The starting design is an 82-residue helical minibinder directed at a NUDIX domain-containing protein from Bacillota. All structures and binding effects described here are predicted by computation, not measured.

Target: MNETITFNIKLEEPLLKQDYHKINKREAVRAVILKDNKILLVHSRKGDYKFPGGGMEGDETHSQALKREVAEETGYTNIEVIKNLGRVLEEKSDEFESNCLFSMSSTYYLCRLASEETSTMNLDKYEADLDFVPVWITVEEAIQQNEALIQNIKNNSWLKRETLVLKRLKEAKA

Starting design: QRTIVDKLRDFNGGAYEIFERAEEIIRERDFDADQIERLLYLMAKLFKEKAERSGDREAQEVLRRIRRDMPNSRRIQRLIDQ

In silico complex, binder last:
Amino acid sequence: MNETITFNIKLEEPLLKQDYHKINKREAVRAVILKDNKILLVHSRKGDYKFPGGGMEGDETHSQALKREVAEETGYTNIEVIKNLGRVLEEKSDEFESNCLFSMSSTYYLCRLASEETSTMNLDKYEADLDFVPVWITVEEAIQQNEALIQNIKNNSWLKRETLVLKRLKEAKA
Amino acid sequence: QRTIVDKLRDFNGGAYEIFERAEEIIRERDFDADQIERLLYLMAKLFKEKAERSGDREAQEVLRRIRRDMPNSRRIQRLIDQ
């Protein structure tokens, strides 16, 4: 098992404006959970696969946020955070606020299930409307499905991000 | 150029109609859940300003709906509850 995967990737809008009056920063954490040659991902009715995870809330540590997000989106209540695998920084003009830079750092952590105990998932309405479902899938198949969707989904930067990280995991496995 | 929130702020209608338009945009633009939370946070700011400045009853009702629908966004919960 390759235990050393470290990446630090910057994704930015091709014609990024440099004269923003404000930066909207967001910090997210995302879980890499591997078992029996499969990875735990969240599937939506759009057909995409993404890592369980989301934005930091309040004064949470990264470990607290990871455990919360995994429980909310997958129902698994007992994970151990093993190590930092890397980071993706995304920067683009904020699509919702004029003259603002949107800057999001996503940190990916290797985790393992400390047990297979689950609870009821706790989804926001719009996650439920997207039919979020936890699935165990091979990294290779998740990449294939996500790449097929990239051409058809507008505002697909998150899908490109998730697929890039999946590819880095595949490379480390090889 | 005008953002989605600028267009919603200038939309001719009450808070219910503005919110319905935002939900239409969510579907049209294929937003993921994170983008939706970001939009709803800004909509909650807009409707809170309307509710506090003018007592807008529809804005108050839409805020209650956003609060109910987004239990996992602590920043939305705090914004609405303060």

The binder's third helix runs between target Phe96 and Tyr126 and forms salt bridges with target Arg26, Asp94 and Glu95. Its N-terminus also rests on Phe96, while binder residues 69–72 lie along target residues 122–126. Substitutions always refer to the binder.

## Round 1

D30Y/D32I/Q35K alters Asp30, whose backbone hydrogen-bonds to target Lys46; Asp32, which lies against target Trp158; and Gln35, which hydrogen-bonds to target Glu95. The change seems to hurt predicted binding. Lys35 pairs with Glu95 but approaches target Lys92, and binder Arg38 loses its Glu95 bridge, suggesting competition between positive charges. Tyr30 meets target Lys46 and Ile153, and Ile32 keeps the Trp158 contact.

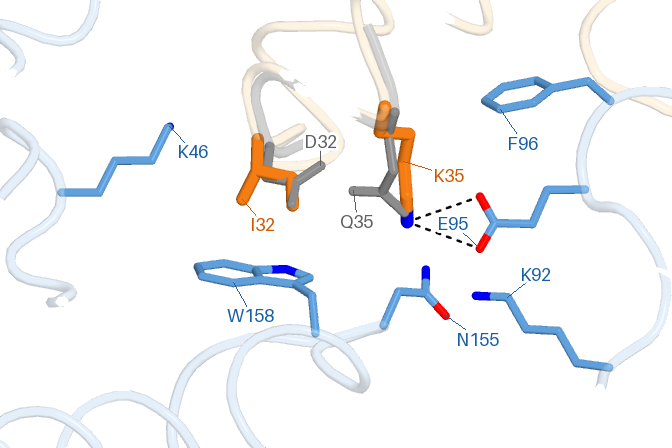
Q35K and D32I near target Glu95, Lys92 and Trp158, with old side chains gray, new ones orange and target residues blue. Here and below, any dashes link polar atoms that lie close in one sampled model; the text counts only contacts that most of the models share.

## Round 2

R38K/R74K replaces Arg38, which bridges target Asp94 and Glu95 and contacts Phe96 and Phe102, and Arg74, which touches target Glu57. The pair is predicted to render the binder less sticky. Lys38 retains only Asp94 and Phe96, and Lys74 loses a backbone hydrogen bond to Glu57. Arginine's broad guanidinium group probably reaches more partners than lysine can.

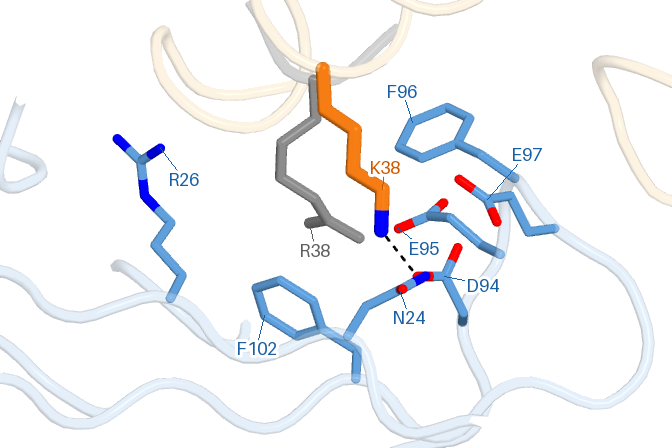
R38K near target Asp94, Glu95, Phe96 and Phe102.

## Round 3

In R29K/N72D/R74F, Arg29 initially grazes the target, Asn72 hydrogen-bonds to target Asn122 and Asp124, and Arg74 meets target Glu57. These substitutions weaken modelled binding. Asp72 brings a negative charge close to target Glu72, Asp124 and Glu127, so repulsion is a plausible cause. Phe74 keeps the Glu57 contacts, and the Lys29 backbone bonds to target Asn155.

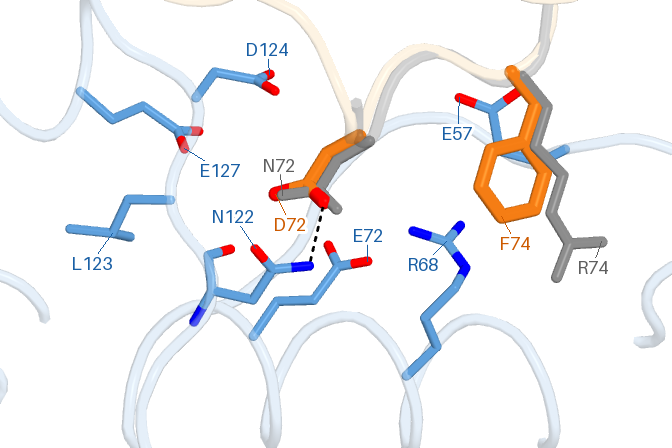
N72D and R74F near target Glu57, Glu72, Asn122 and Asp124.

## Round 4

E28R/R29I/R75G changes Glu28 and Arg29, both with little or no target contact, and Arg75, which sits near target Arg26. Put simply, the binder is expected to stick about as before. None of the new residues makes a lasting contact, and removing the like-charge pairing brings no evident gain.

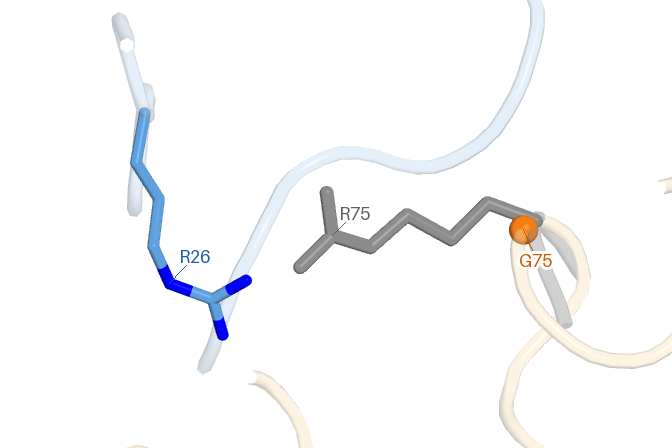
R75G near target Arg26.

## Round 5

E23D/F31Y shortens Glu23, hydrogen-bonded to target Tyr126, and adds a hydroxyl to Phe31, which contacts target Phe96 and Lys46. Predicted binding is essentially unaffected. Asp23 loses the hydrogen bond, while Tyr31 keeps its contacts and adds target Asn155. The effects may be small or may cancel.

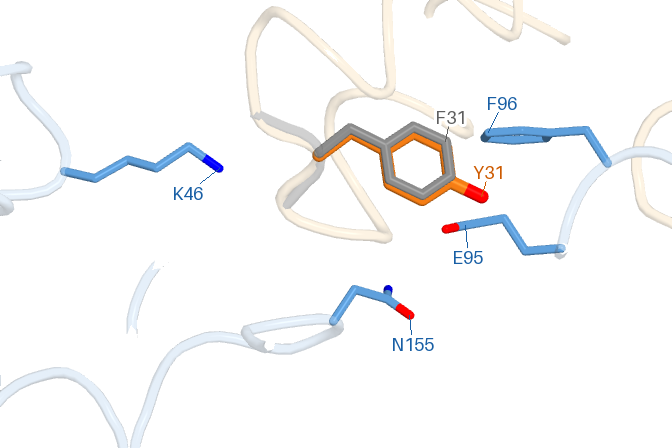
F31Y near target Lys46, Phe96 and Asn155.

## Round 6

V5L/F19H/D34M involves Val5 on target Phe96, Phe19 at the fringe of target Tyr126, and Asp34, salt-bridged to target Arg26. All told, the modelled variant binds much like the current lead. Leu5 and His19 only brush the target. Met34 trades the salt bridge for packing against target Gly54 and Met104, which may compensate.

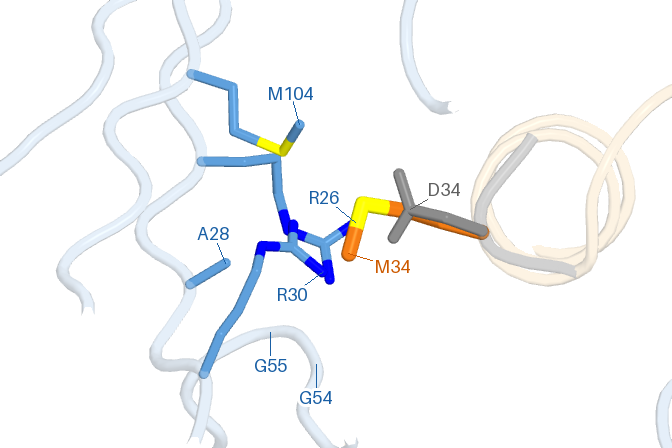
D34M near target Arg26, Gly54 and Met104.

## Round 7

L40Y/N72H replaces Leu40, which rests on target Tyr126, and Asn72, with its bonds to target Asn122 and Asp124. The change seems to hurt in the predictions. Tyr40 has no stable target contact, and His72 loses both hydrogen bonds to Asn122. Either larger side chain may fit its site poorly.

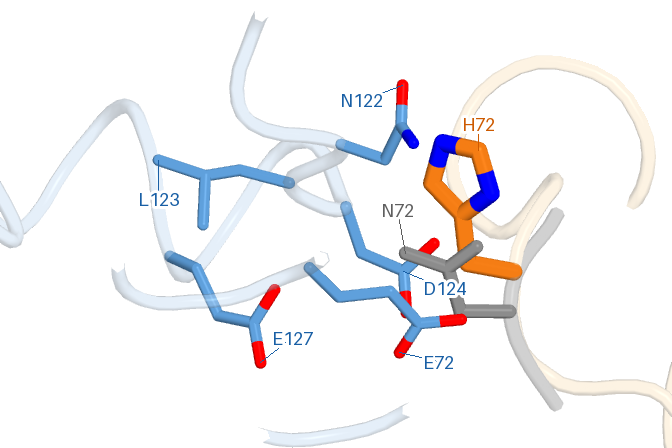
N72H near target Asn122, Leu123 and Asp124.

## Round 8

I4S/L42V shrinks Ile4, against target Phe96, and Leu42, against target Phe96 and Glu97. This renders the modelled binder roughly as sticky as before. Ser4 loses contact, but Val42 keeps both partners and binder Lys45 gains a bridge to Glu97. Ile4 appears dispensable.

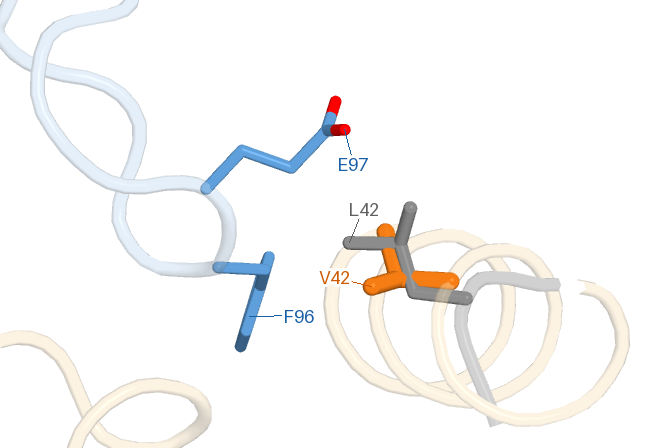
L42V beside target Phe96 and Glu97.

## Round 9

D30F/L42F introduces aromatic rings at Asp30, which holds target Lys46 only through its backbone, and Leu42, on target Phe96 and Glu97. The pair strengthens predicted binding and becomes the current lead. Phe30 settles among target Lys46, Asp48, Ile153, Asn156, Trp158 and Leu159, with a backbone hydrogen bond to Trp158. Phe42 keeps its predecessor's partners. Filling this partly hydrophobic pocket with Phe30 is the likelier explanation, although neither substitution is tested alone.

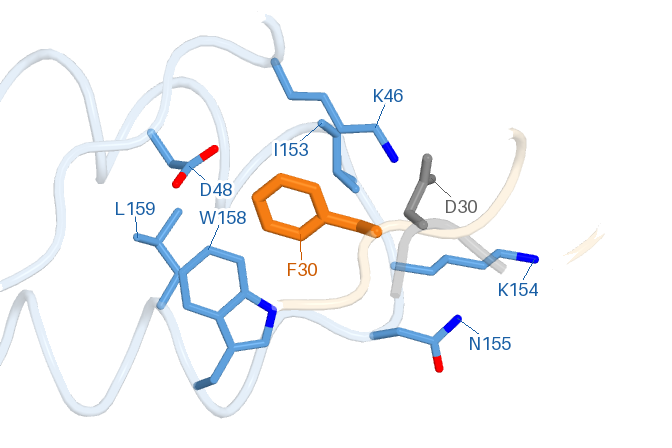
D30F near target Lys46, Asp48, Ile153, Trp158 and Leu159.

## Round 10

R38I/D69Y/S73R changes Arg38, with its two salt bridges; Asp69, backbone-bonded to target Lys125; and Ser73, which skims target Glu57 and Asp124. Put simply, the binder is expected to stick less tightly. Ile38 keeps the aromatic contacts but cannot bridge target Asp94 and Glu95, a likely cost. Tyr69 adds target Tyr126 and Asp129, and Arg73 gains salt bridges while nearing target Arg68. Binder Glu23 and Ile26 lose their hold on Tyr126.

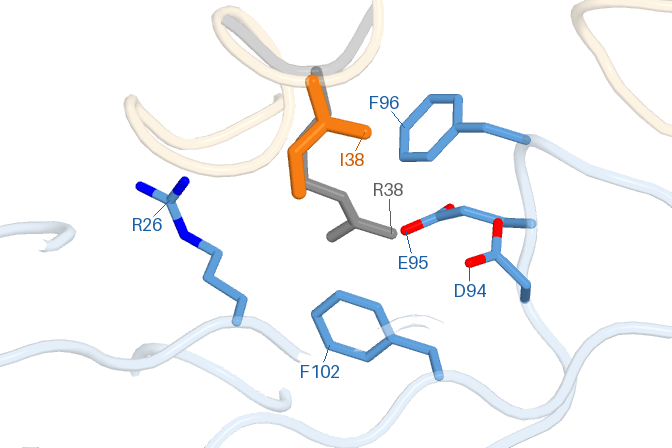
R38I near target Asp94, Glu95, Phe96 and Phe102.

## Round 11

K7Q/M70T alters Lys7, which has no persistent target contact, and Met70, against target Asp124 and Tyr126. Computed binding is about the same. Gln7 stays out of contact and Thr70 retains only Tyr126, suggesting that the longer side chain is not essential.

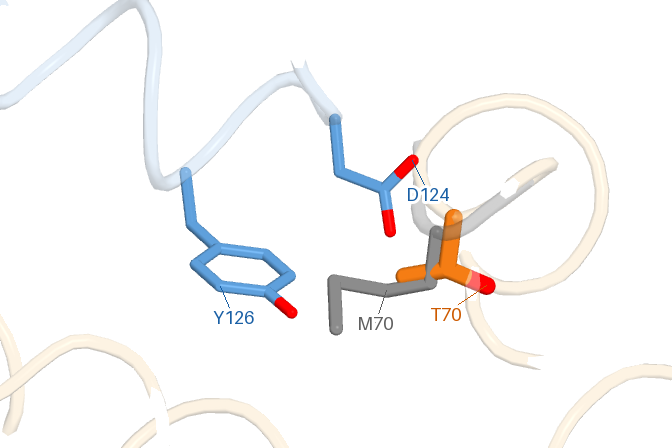
M70T beside target Asp124 and Tyr126.

## Round 12

D6T/F30Y/D69Y changes Asp6, hydrogen-bonded to target Ser98; Phe30, in the Trp158 pocket; and Asp69, on target Lys125. All told, the variant is predicted to bind far more weakly. Thr6 loses its bond. Tyr30 keeps the pocket contacts and bonds to target Asp48, so its contacts do not explain the drop. Tyr69 meets target Tyr126 while binder Glu23 and Ile26 again lose their interactions there, hinting at crowding.

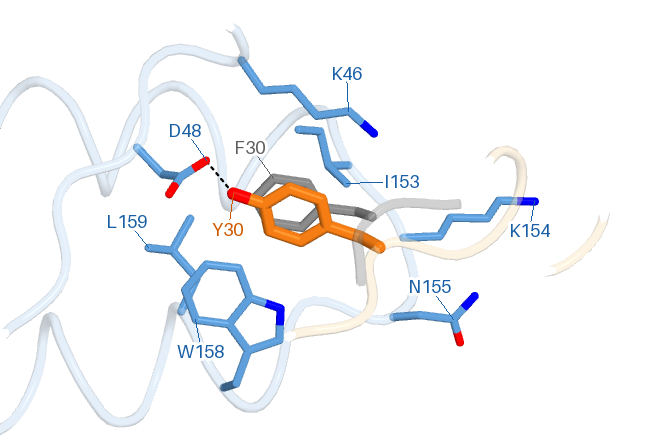
F30Y near target Asp48, Ile153, Trp158 and Leu159.

## Round 13

R29S/A33S/D69N places small, neutral polar groups at Arg29, now backbone-bonded to target Lys46; Ala33, against target Glu127; and Asp69, on target Lys125. The change seems to help predicted binding, and the variant becomes the current lead. Ser29 preserves the backbone bond, Ser33 hydrogen-bonds to Glu127, and Asn69 contacts and hydrogen-bonds to target Tyr126. The new bonds, and one less negative charge near an acidic patch, may all contribute.

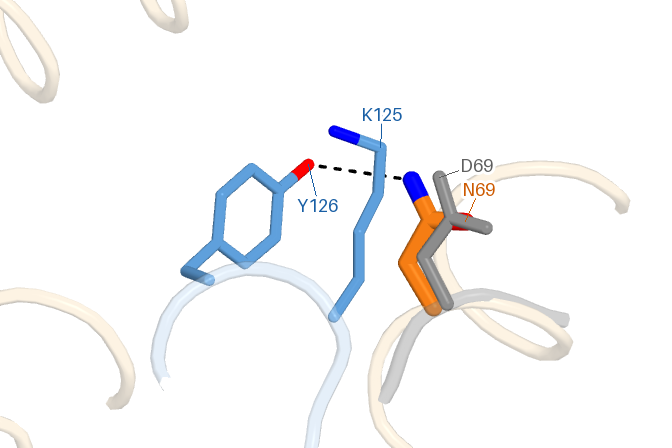
D69N beside target Lys125 and Tyr126.

## Round 14

I26W/R27E enlarges Ile26, which lies on target Tyr126, and reverses the charge of Arg27, which grazes target Lys46. The pair renders the modelled binder less sticky. Glu27 forms salt bridges with target Arg45 and Lys46, but Trp26 leaves Tyr126, as does binder Glu23. These losses apparently outweigh the new charge pairs.

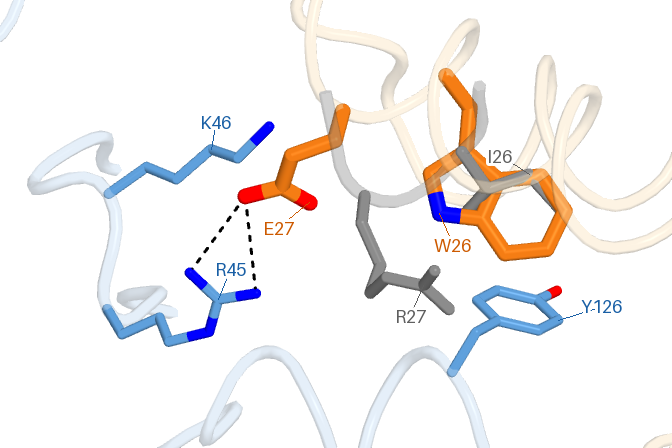
I26W and R27E near target Arg45, Lys46 and Tyr126.

## Round 15

F19R/L39W replaces Phe19, at the edge of target Tyr126, and Leu39, against target Phe96. These substitutions greatly weaken predicted binding. Arg19 makes no lasting contact. Trp39 still meets Phe96, but binder Gln35 loses its contact there and binder Asn69 lets go of Tyr126. Tryptophan's bulk may shift the binder, or arginine may disturb its fold.

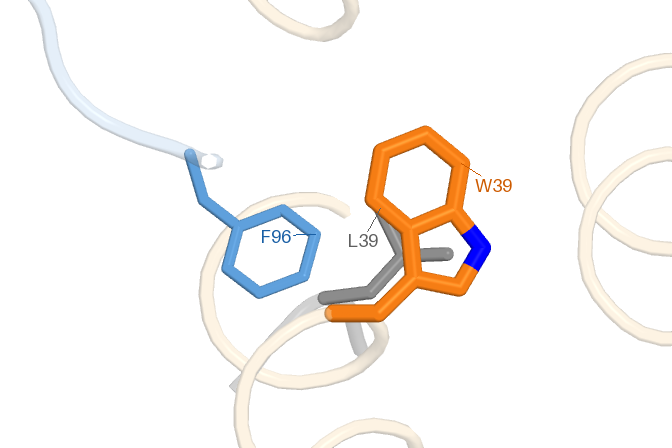
L39W beside target Phe96.

## Final design

The best design comes from round 13 and carries R29S/D30F/A33S/L42F/D69N. It is predicted to bind far better than the start, with a confidently modelled interface.

Final sequence: QRTIVDKLRDFNGGAYEIFERAEEIIRESFFDSDQIERLLYFMAKLFKEKAERSGDREAQEVLRRIRRNMPNSRRIQRLIDQ

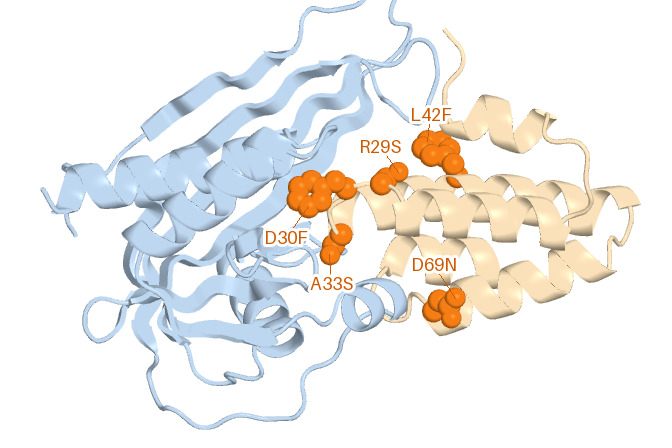
The final complex, with the target pale blue, the binder pale orange and side chains that differ from the start as orange spheres.

The predictions favor phenylalanine at binder position 30, in the pocket by target Trp158, and arginine at 38, spanning target Asp94 and Glu95. They also favor small, neutral hydrogen-bonding residues: Ser33 at target Glu127, Asn69 at Tyr126 and Asn72 at Asn122. Target Phe96 and Tyr126 appear to need close hydrophobic packing, with moderately sized binder Ile26, Leu39 and Leu40, while position 42 accepts valine through phenylalanine.

Because substitutions come in groups, individual effects remain inferences. With that caveat, the predictions argue against large aromatics at binder positions 26, 39, 40 and 69, tyrosine at 30, negative charge or histidine at 72, and replacing Arg38.